# Shaping a nanobody against a nitrogen fixation protein

The target is a nitrogen fixation protein from Candidatus Thiodictyon syntrophicum, or possibly one domain of it. The site spans the end of a helix, the loop that follows, and nearby strands and loops around the N-terminus.

Target sequence: MKIAIATKDYTRVAGHAGQARHWLLYDSEAQGPQPVRVELPKAQVFHHWEGEGPHPLDGICAIVAGSAGEGFRRRMAKQGVELLLTGEPDADRALRSVLSGEVLPDPGFDPGMLLCRLRDLFSKH

Starting binder, a 113-residue nanobody: QVQLQESGGGLVQPGGSLRLSCAASGTNFSRSLMGWYRQAPGKERELVASILSNGRTNYAESVEGRFTISRDNVKNTLYLQMNSLKPEDTAMYYCRDVIRNSWGQGTQVTVSS

A model of the two together, with the target as the first chain:
Amino acid sequence: MKIAIATKDYTRVAGHAGQARHWLLYDSEAQGPQPVRVELPKAQVFHHWEGEGPHPLDGICAIVAGSAGEGFRRRMAKQGVELLLTGEPDADRALRSVLSGEVLPDPGFDPGMLLCRLRDLFSKH
Amino acid sequence: QVQLQESGGGLVQPGGSLRLSCAASGTNFSRSLMGWYRQAPGKERELVASILSNGRTNYAESVEGRFTISRDNVKNTLYLQMNSLKPEDTAMYYCRDVIRNSWGQGTQVTVSS
């Protein structure tokens, strides 16, 4: 099975999965050290990805992230990819928790997302 | 729509053995990460053991060497073999699909003389 962690810099869990460029990829069937670091080309960041051809994260069953938009969540659900949202800030700990079966912490408050939502509300009115 | 049904709990004397089963449906069991958890009265639910799709296992220290988690991907069934049972193993035991965060209803294990 393959599990991907959305990260800011391979060490911290990213707060927005659809925009993440740096990922940790765990593959239970792979030989060698796990996880591996994956940097997505800009066109293959999920926000920009149109879904044609091979993708570096093909075959994942789950994504771990701090947050994700509803559009991204629906897209992952359609592809059979589980989206695990967590407040755990350390990417290696998040992966270890999933693999051991420990319950991940709930998503934390993100002031940047709150401010972005308020800005959107004012912009549209 | 994952459904998990535990069975095999019961009353057993110290030093005895039980085998728990968890029948799974509504999931791709062969690709699932599965776990057994337990909750004793007045305590928080704790991980007992987990098993990856490739068969790699993890155990709580309190049960290592006494309990064995296993899976049957043909029958879509998770197992927990519990040997050398102690009174402190008394709890409600739960099956979980870790990735989908889905829980069974639980089966009671009571270890008492």
């Amino acid at each position: 099975m393959k599990i991907a962690i959305a990260t800011k810099d391979y060490t911290r869990v990213a707060g927005h999965a659809g925009q993440a460029r740096h990922w940790l990829l765990y593959d239970s069937e792979a030989q060698g050290p796990q996880p591996v670091r994956v940097e997505l080309p800009k066109a293959q960041v999920f926000h920009h990805w149109e879904g044609e051809g091979p993708h570096p994260l093909d075959g994942i069953c789950a994504i771990v992230a701090g947050s994700a938009g509803e559009g991204f969540r629906r897209r992952m659900a359609k592809q059979g990819v589980e989206l695990l949202l967590t407040g755990e800030p350390d990417a290696d700990r998040a992966l270890r928790s999933v693999l051991s079966g420990e319950v991940l912490p709930d998503p934390g408050f993100d002031p940047g997302m709150l401010l972005c939502r308020l800005r959107d509300l004012f912009s549209k009115h | 729509q994952v459904q998990l049904q535990e069975s095999g709990g019961g009353l057993v004397q110290p030093g005895g053995s039980l085998r728990l089963s968890c029948a799974a449906s509504g999931t791709n069991f062969s690709r699932s990460l599965m776990g057994w958890y337990r909750q004793a009265p007045g305590k928080e639910r704790e991980l007992v053991a987990s098993i990856l799709s490739n068969g790699r296992t993890n155990y709580a220290e309190s049960v290592e060497g006494r309990f064995t988690i296993s899976r049957d991907n043909v029958k879509n069934t998770l197992y927990l073999q519990m040997n050398s049972l102690k009174p402190e193993d008394t709890a409600m035991y739960y099956c979980r699909d870790v990735i989908r965060n889905s829980w069974g209803q639980g089966t009671q294990v009571t270890v008492s003389s």

All structures and binding effects here are computed predictions, not laboratory measurements. Numbering runs sequentially along each chain rather than following an antibody scheme. Each mutant is built from and compared with the current lead, initially the starting binder.

## CDR3 and CDR2

Q: Is the R96->Y, R100->W mutant likely to gain or lose affinity?

A: It is predicted to lose a great deal, and is dropped. In CDR3, binder R96 hydrogen-bonds to the backbone of target G101, while binder R100 forms a salt bridge with target E82. The aromatic replacements remove both positive charges, and no reliable binding pose emerges. Either mutation could be responsible.

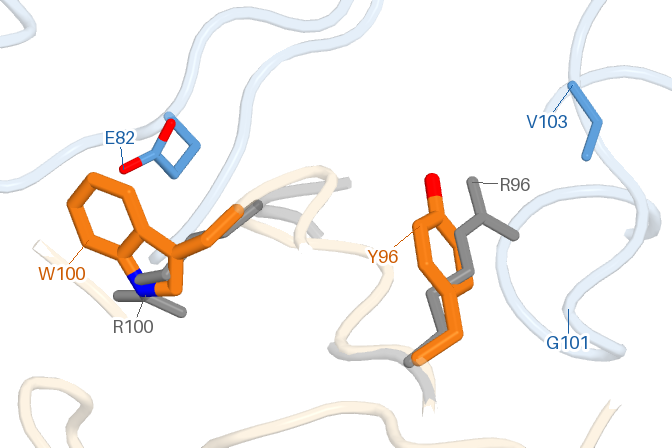
R96->Y and R100->W overlaid on the earlier pose near target E82, G101 and V103, with old side chains gray, new ones orange and target residues blue. Each close-up shows one of several predicted models, with close polar atoms joined by dashes; only those that persist from model to model count as bonds in the text.

Q: Do S53->A and I99->T help or hurt?

A: They hurt predicted binding badly, so neither is kept. Binder S53 in CDR2 only grazes target M1 and S28, whereas binder I99 in CDR3 rests against target A62 and E82. The mutant cannot be placed with confidence. Losing hydrophobic bulk at position 99 is a plausible cause, though it is not isolated.

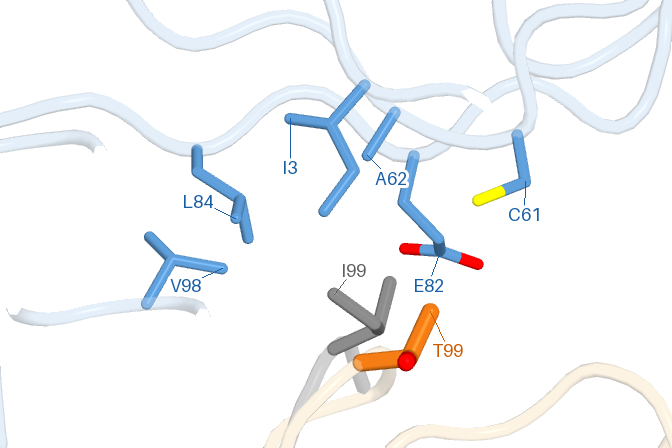
I99->T overlaid on the earlier pose near target I3, A62 and E82.

Q: Could R100->Y alone strengthen binding?

A: No, modelled binding falls sharply, and arginine stays. Tyrosine cannot reproduce the salt bridge to target E82, and the pose becomes uncertain. This suggests that the charge pair helps hold CDR3 in place.

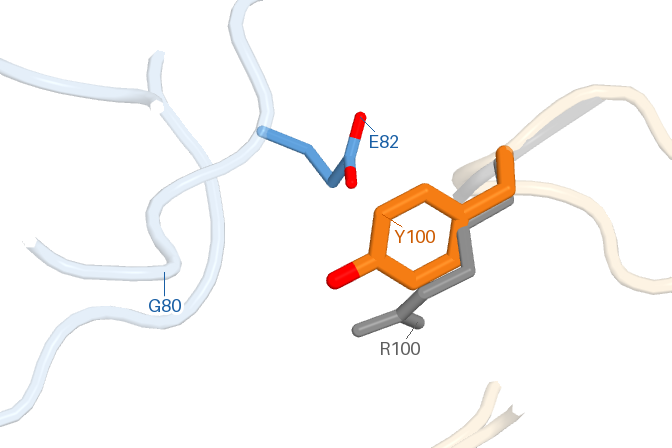
R100->Y overlaid on the earlier pose beside target G80 and E82.

## CDR1 and CDR2 at the helix end

Q: What do L33->Y and N58->H do to affinity?

A: They lower predicted affinity and are set aside. In CDR1, binder Y33 keeps leucine's contacts with target M1 and L99 and adds hydrogen bonds to the target backbone from V98 through G101. In CDR2, H58 meets target S100 as asparagine does, but binder L52 loses contact with target L99. The new bonds may not repay the cost of accommodating larger side chains.

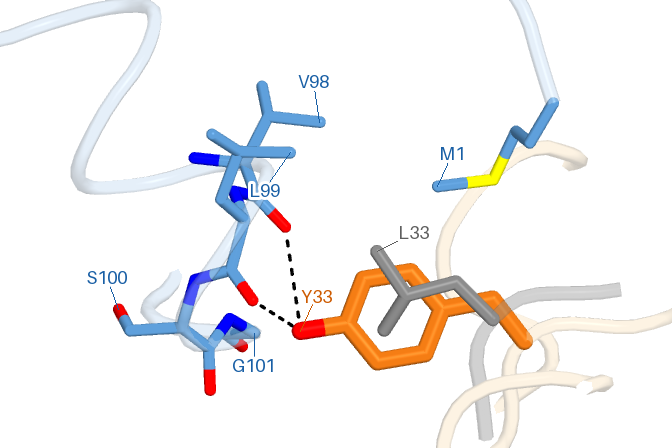
L33->Y beside target M1 and the stretch from V98 to G101.

Q: Should the L33->T mutant gain or lose affinity?

A: It is expected to lose affinity, leaving the current lead unchanged. Leucine lies against target M1 and L99, while the threonine mutant has no dependable pose. Threonine may be too short to fill that space.

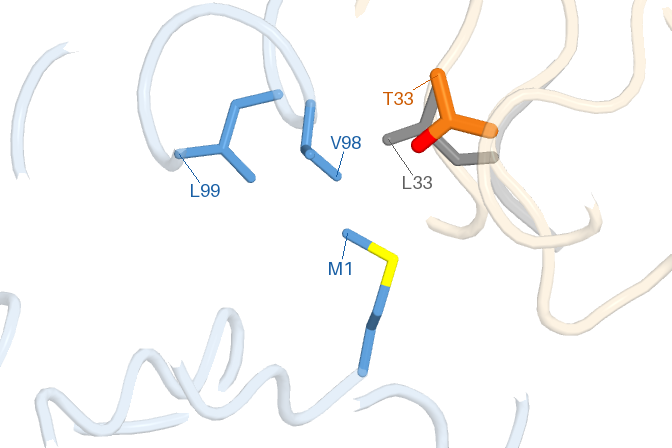
L33->T near target M1, V98 and L99.

Q: Does pairing L33->M with S53->P help or hurt?

A: It helps predicted binding, and this mutant becomes the current lead. Binder M33 gives up target M1 but lies along target V98, L99 and S100. Binder P53 now packs against M1, which serine only brushes. Elsewhere, binder L52 loses target L99 and binder I99 loses target A62. Flexible methionine may follow the helix end well, and proline may stiffen CDR2, but their contributions cannot be separated.

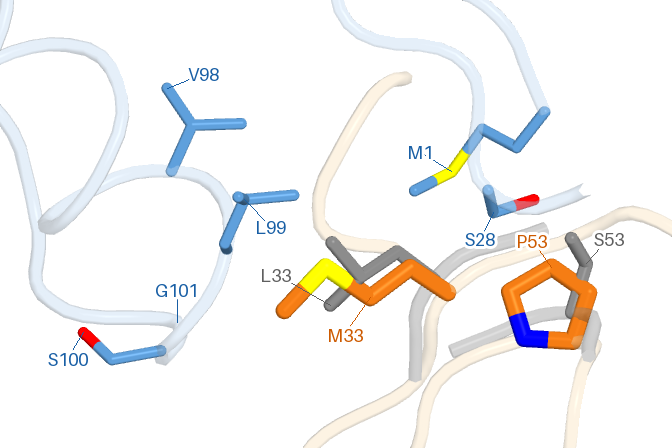
L33->M and S53->P with target M1, S28 and V98 through G101.

## The strand surface and the loop after the helix

Q: Could I99->F boost binding?

A: No, it reduces computed binding and is not adopted here. Binder I99 contacts only target E82, while phenylalanine also reaches target M1, I3, C61 and A62. However, binder V98 loses its contact with target G101. The ring may fit at its neighbor's expense in this background.

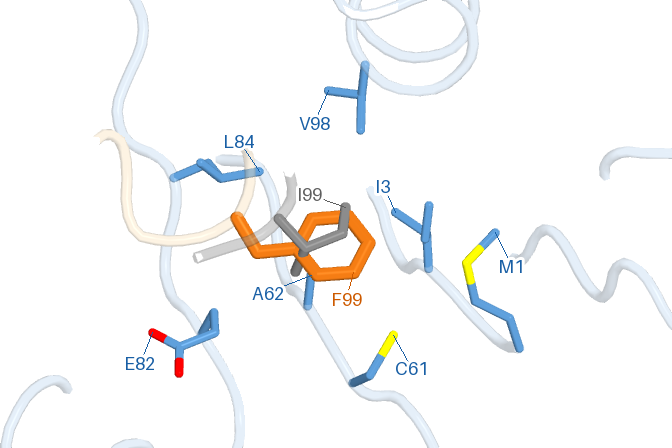
I99->F among target M1, I3, C61, A62 and E82.

Q: What does R96->L do to affinity?

A: It lowers predicted affinity steeply, so arginine is retained. Leucine's side chain cannot donate a hydrogen bond to the backbone of target G101, and no convincing pose remains. Arginine's reach and polar tip both seem useful here.

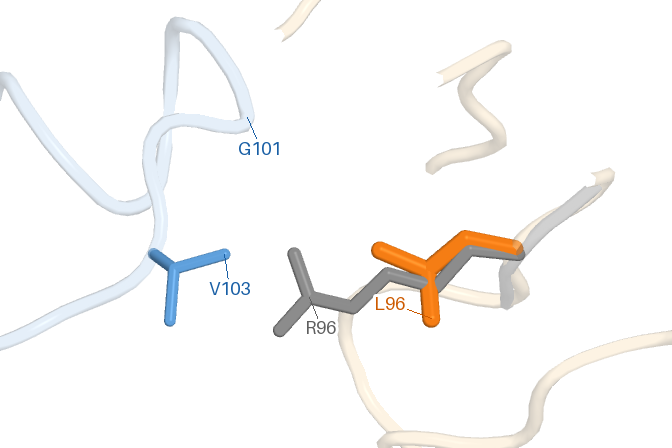
R96->L overlaid on the earlier pose near target G101 and V103.

Q: Is affinity likely to rise or fall with S30->A and I99->F together?

A: It is predicted to fall, and the current lead stands. Binder position 30 in CDR1 makes no lasting target contact as serine or alanine. F99 again extends from target E82 to M1, I3, C61 and A62, and binder V98 again loses target G101. Alanine does not appear to alter that trade.

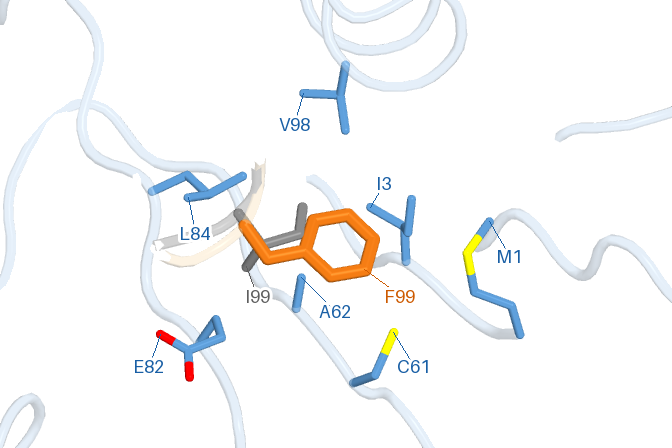
I99->F near target I3, C61, A62 and E82, with the old binder overlaid on the new pose.

Q: Do S50->R and I99->K help or hurt?

A: They hurt modelled binding severely and are discarded. Binder S50 in CDR2 hydrogen-bonds to the backbone of target S100, and binder I99 leans on target E82. The mutant has no trustworthy pose, although lysine could in principle pair with E82. Arginine may crowd the serine's space, or lysine may bring charge onto a largely nonpolar patch.

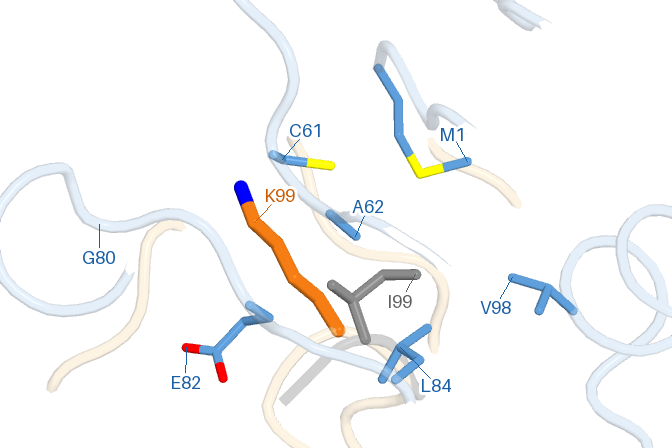
I99->K overlaid on the earlier pose near target A62, E82 and L84.

## CDR1 and CDR3 around target M1 and V98

Q: Could N28->D with M33->H tighten binding?

A: Yes, predicted binding improves, and both mutations enter the current lead. Binder H33 replaces methionine's packing with hydrogen bonds to the backbone of target V98 and L99, and binder I99 gains contact with target M1. Helix ends expose carbonyl groups, which may suit histidine. Binder position 28 in CDR1 has no steady target contact before or after, but an indirect contribution remains possible.

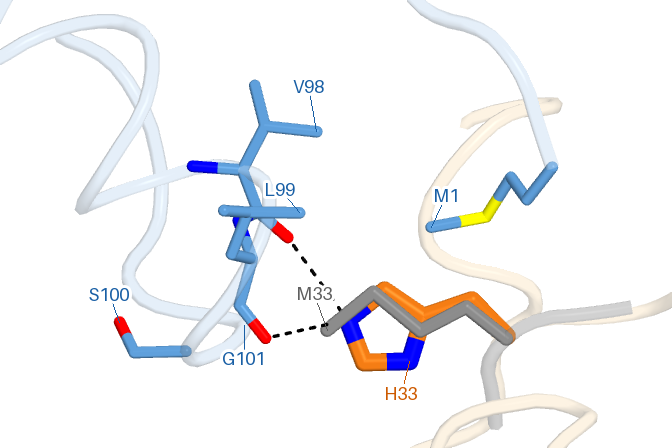
M33->H beside target M1, V98 and L99.

Q: What effect does H33->I have on affinity?

A: It raises computed affinity and is carried forward. Isoleucine exchanges the backbone hydrogen bonds for packing against target M1, V98 and L99. Binder V98 gains contact with target V98, while binder I99 loses target M1. A branched hydrocarbon apparently suits this nonpolar cluster better than a polar ring does.

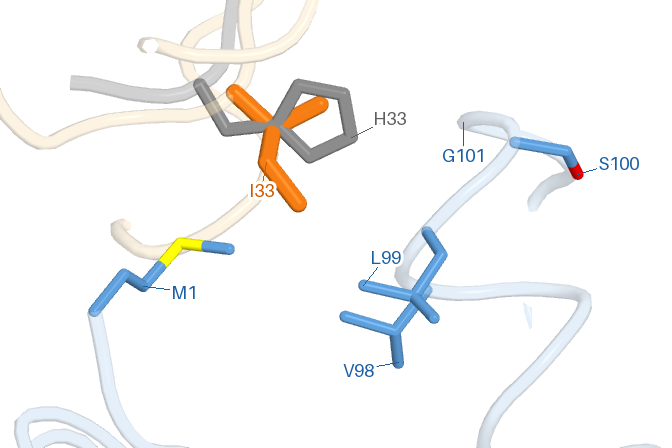
H33->I with target M1, V98 and L99.

Q: Is I99->F likely to gain or lose affinity in this background?

A: It is predicted to gain affinity, and it joins the current lead. Where isoleucine meets only target E82, the ring also covers target M1, I3, C61, A62 and V98. Binder V98 loses target V98 and G101, but binder R31 gains target C61, binder L52 gains target M1, and binder N54 hydrogen-bonds to target E29.

The background differs from that of the first I99->F mutant only by D28 and I33. Since binder I33 and F99 both touch target M1 and V98, a reasonable inference is that isoleucine lets the ring settle better than methionine does.

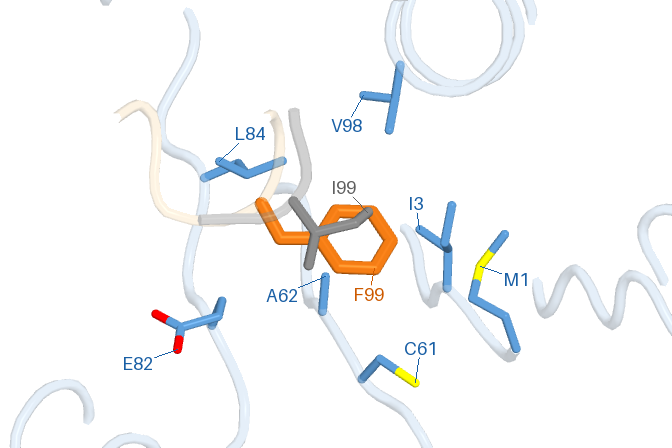
I99->F among target M1, I3, C61, A62, E82 and V98.

## Around target M1 and C61

Q: Do R31->S and L52->F help or hurt?

A: They hurt predicted binding greatly, and neither is kept. Binder R31 in CDR1 hydrogen-bonds to the backbone of target I60 and packs against target C61, whereas serine merely skims M1 and C61. In CDR2, F52 keeps leucine's contact with target M1 and adds target S28 and L99. The lost arginine contacts, the added bulk, or both could be at fault.

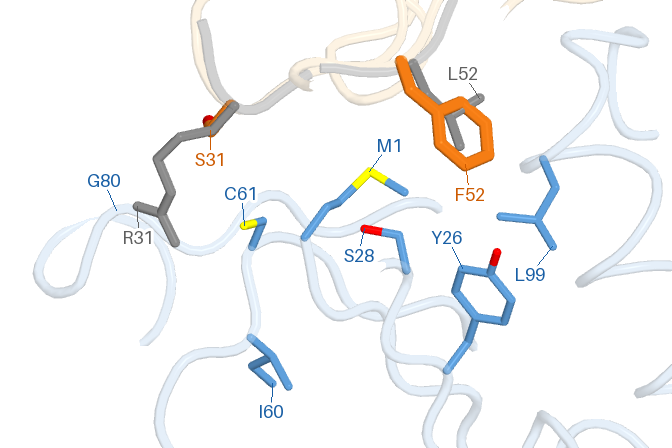
R31->S and L52->F near target M1, S28, I60, C61 and L99.

Q: Could L52->F by itself improve binding?

A: No, expected binding drops sharply, so leucine stays. The ring again touches target M1, S28 and L99. Binder R31 loses its packing against target C61, binder I33 loses target L99, and binder N58 shifts its hydrogen bond from the backbone of target S100 to that of L99. The larger side chain seems to push its neighbors out of position.

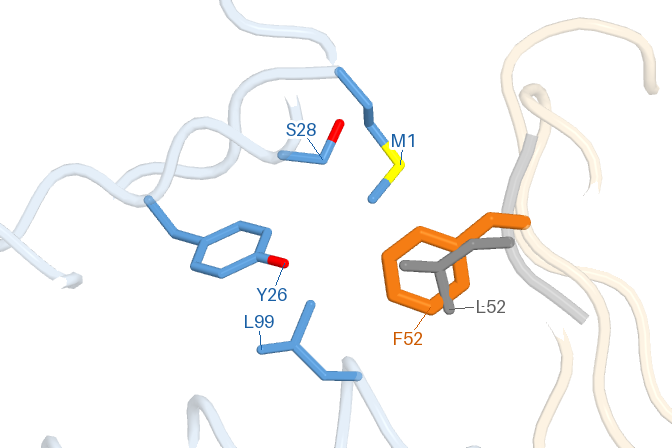
L52->F beside target M1, Y26, S28 and L99.

Q: What does F99->R do to affinity?

A: It lowers predicted affinity drastically and is rejected. Phenylalanine spans target M1, I3, C61, A62, E82 and V98, while the arginine mutant finds no reliable pose. Despite the acidic E82, this patch appears to prefer hydrophobic cover to another positive charge.

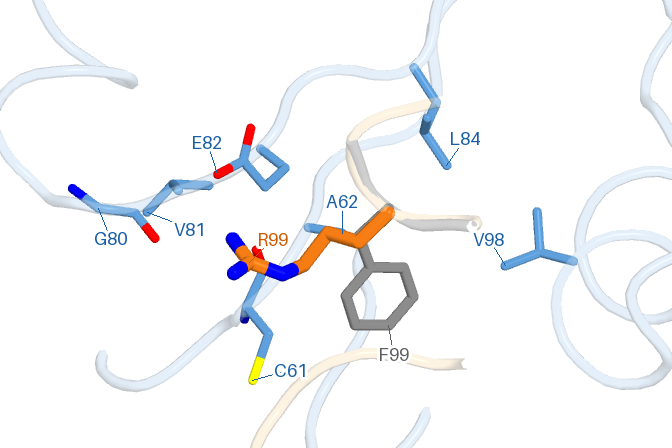
F99->R overlaid on the earlier pose near target C61, A62, E82 and V98.

## The whole interface

The best design carries N28->D, L33->I, S53->P and I99->F, and is predicted to bind far better than the starting nanobody, with a confidently modelled interface.

Final sequence: QVQLQESGGGLVQPGGSLRLSCAASGTDFSRSIMGWYRQAPGKERELVASILPNGRTNYAESVEGRFTISRDNVKNTLYLQMNSLKPEDTAMYYCRDVFRNSWGQGTQVTVSS

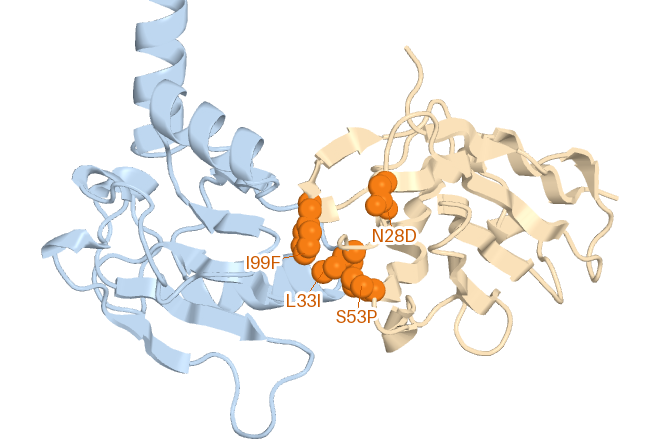
The final complex, with the target pale blue, the binder pale orange and side chains that differ from the start as orange spheres.

The predictions favor a hydrophobic center over target M1, I3, A62, V98 and L99. The binder supplies it with isoleucine at 33, leucine at 52 and phenylalanine at 99, the last favored only once I33 and D28 are present. Binder P53 adds contact with target M1, though neither it nor D28 is tested alone.

Around that center, they favor keeping the binder's polar anchors: R96 for the backbone of target G101, and R100 for the charge of target E82. Binder R31, S50 and N58 also hydrogen-bond to the target backbone, but are mutated only alongside other residues. Framework Y37, L47 and W103 cover target G101 through V103 and remain untested.

On the binder, the predictions argue against replacing R96 or R100, shortening position 33 to threonine, enlarging 52 to phenylalanine, or putting a positive charge at 99. They favor added contacts only when the surrounding side chains can accommodate them.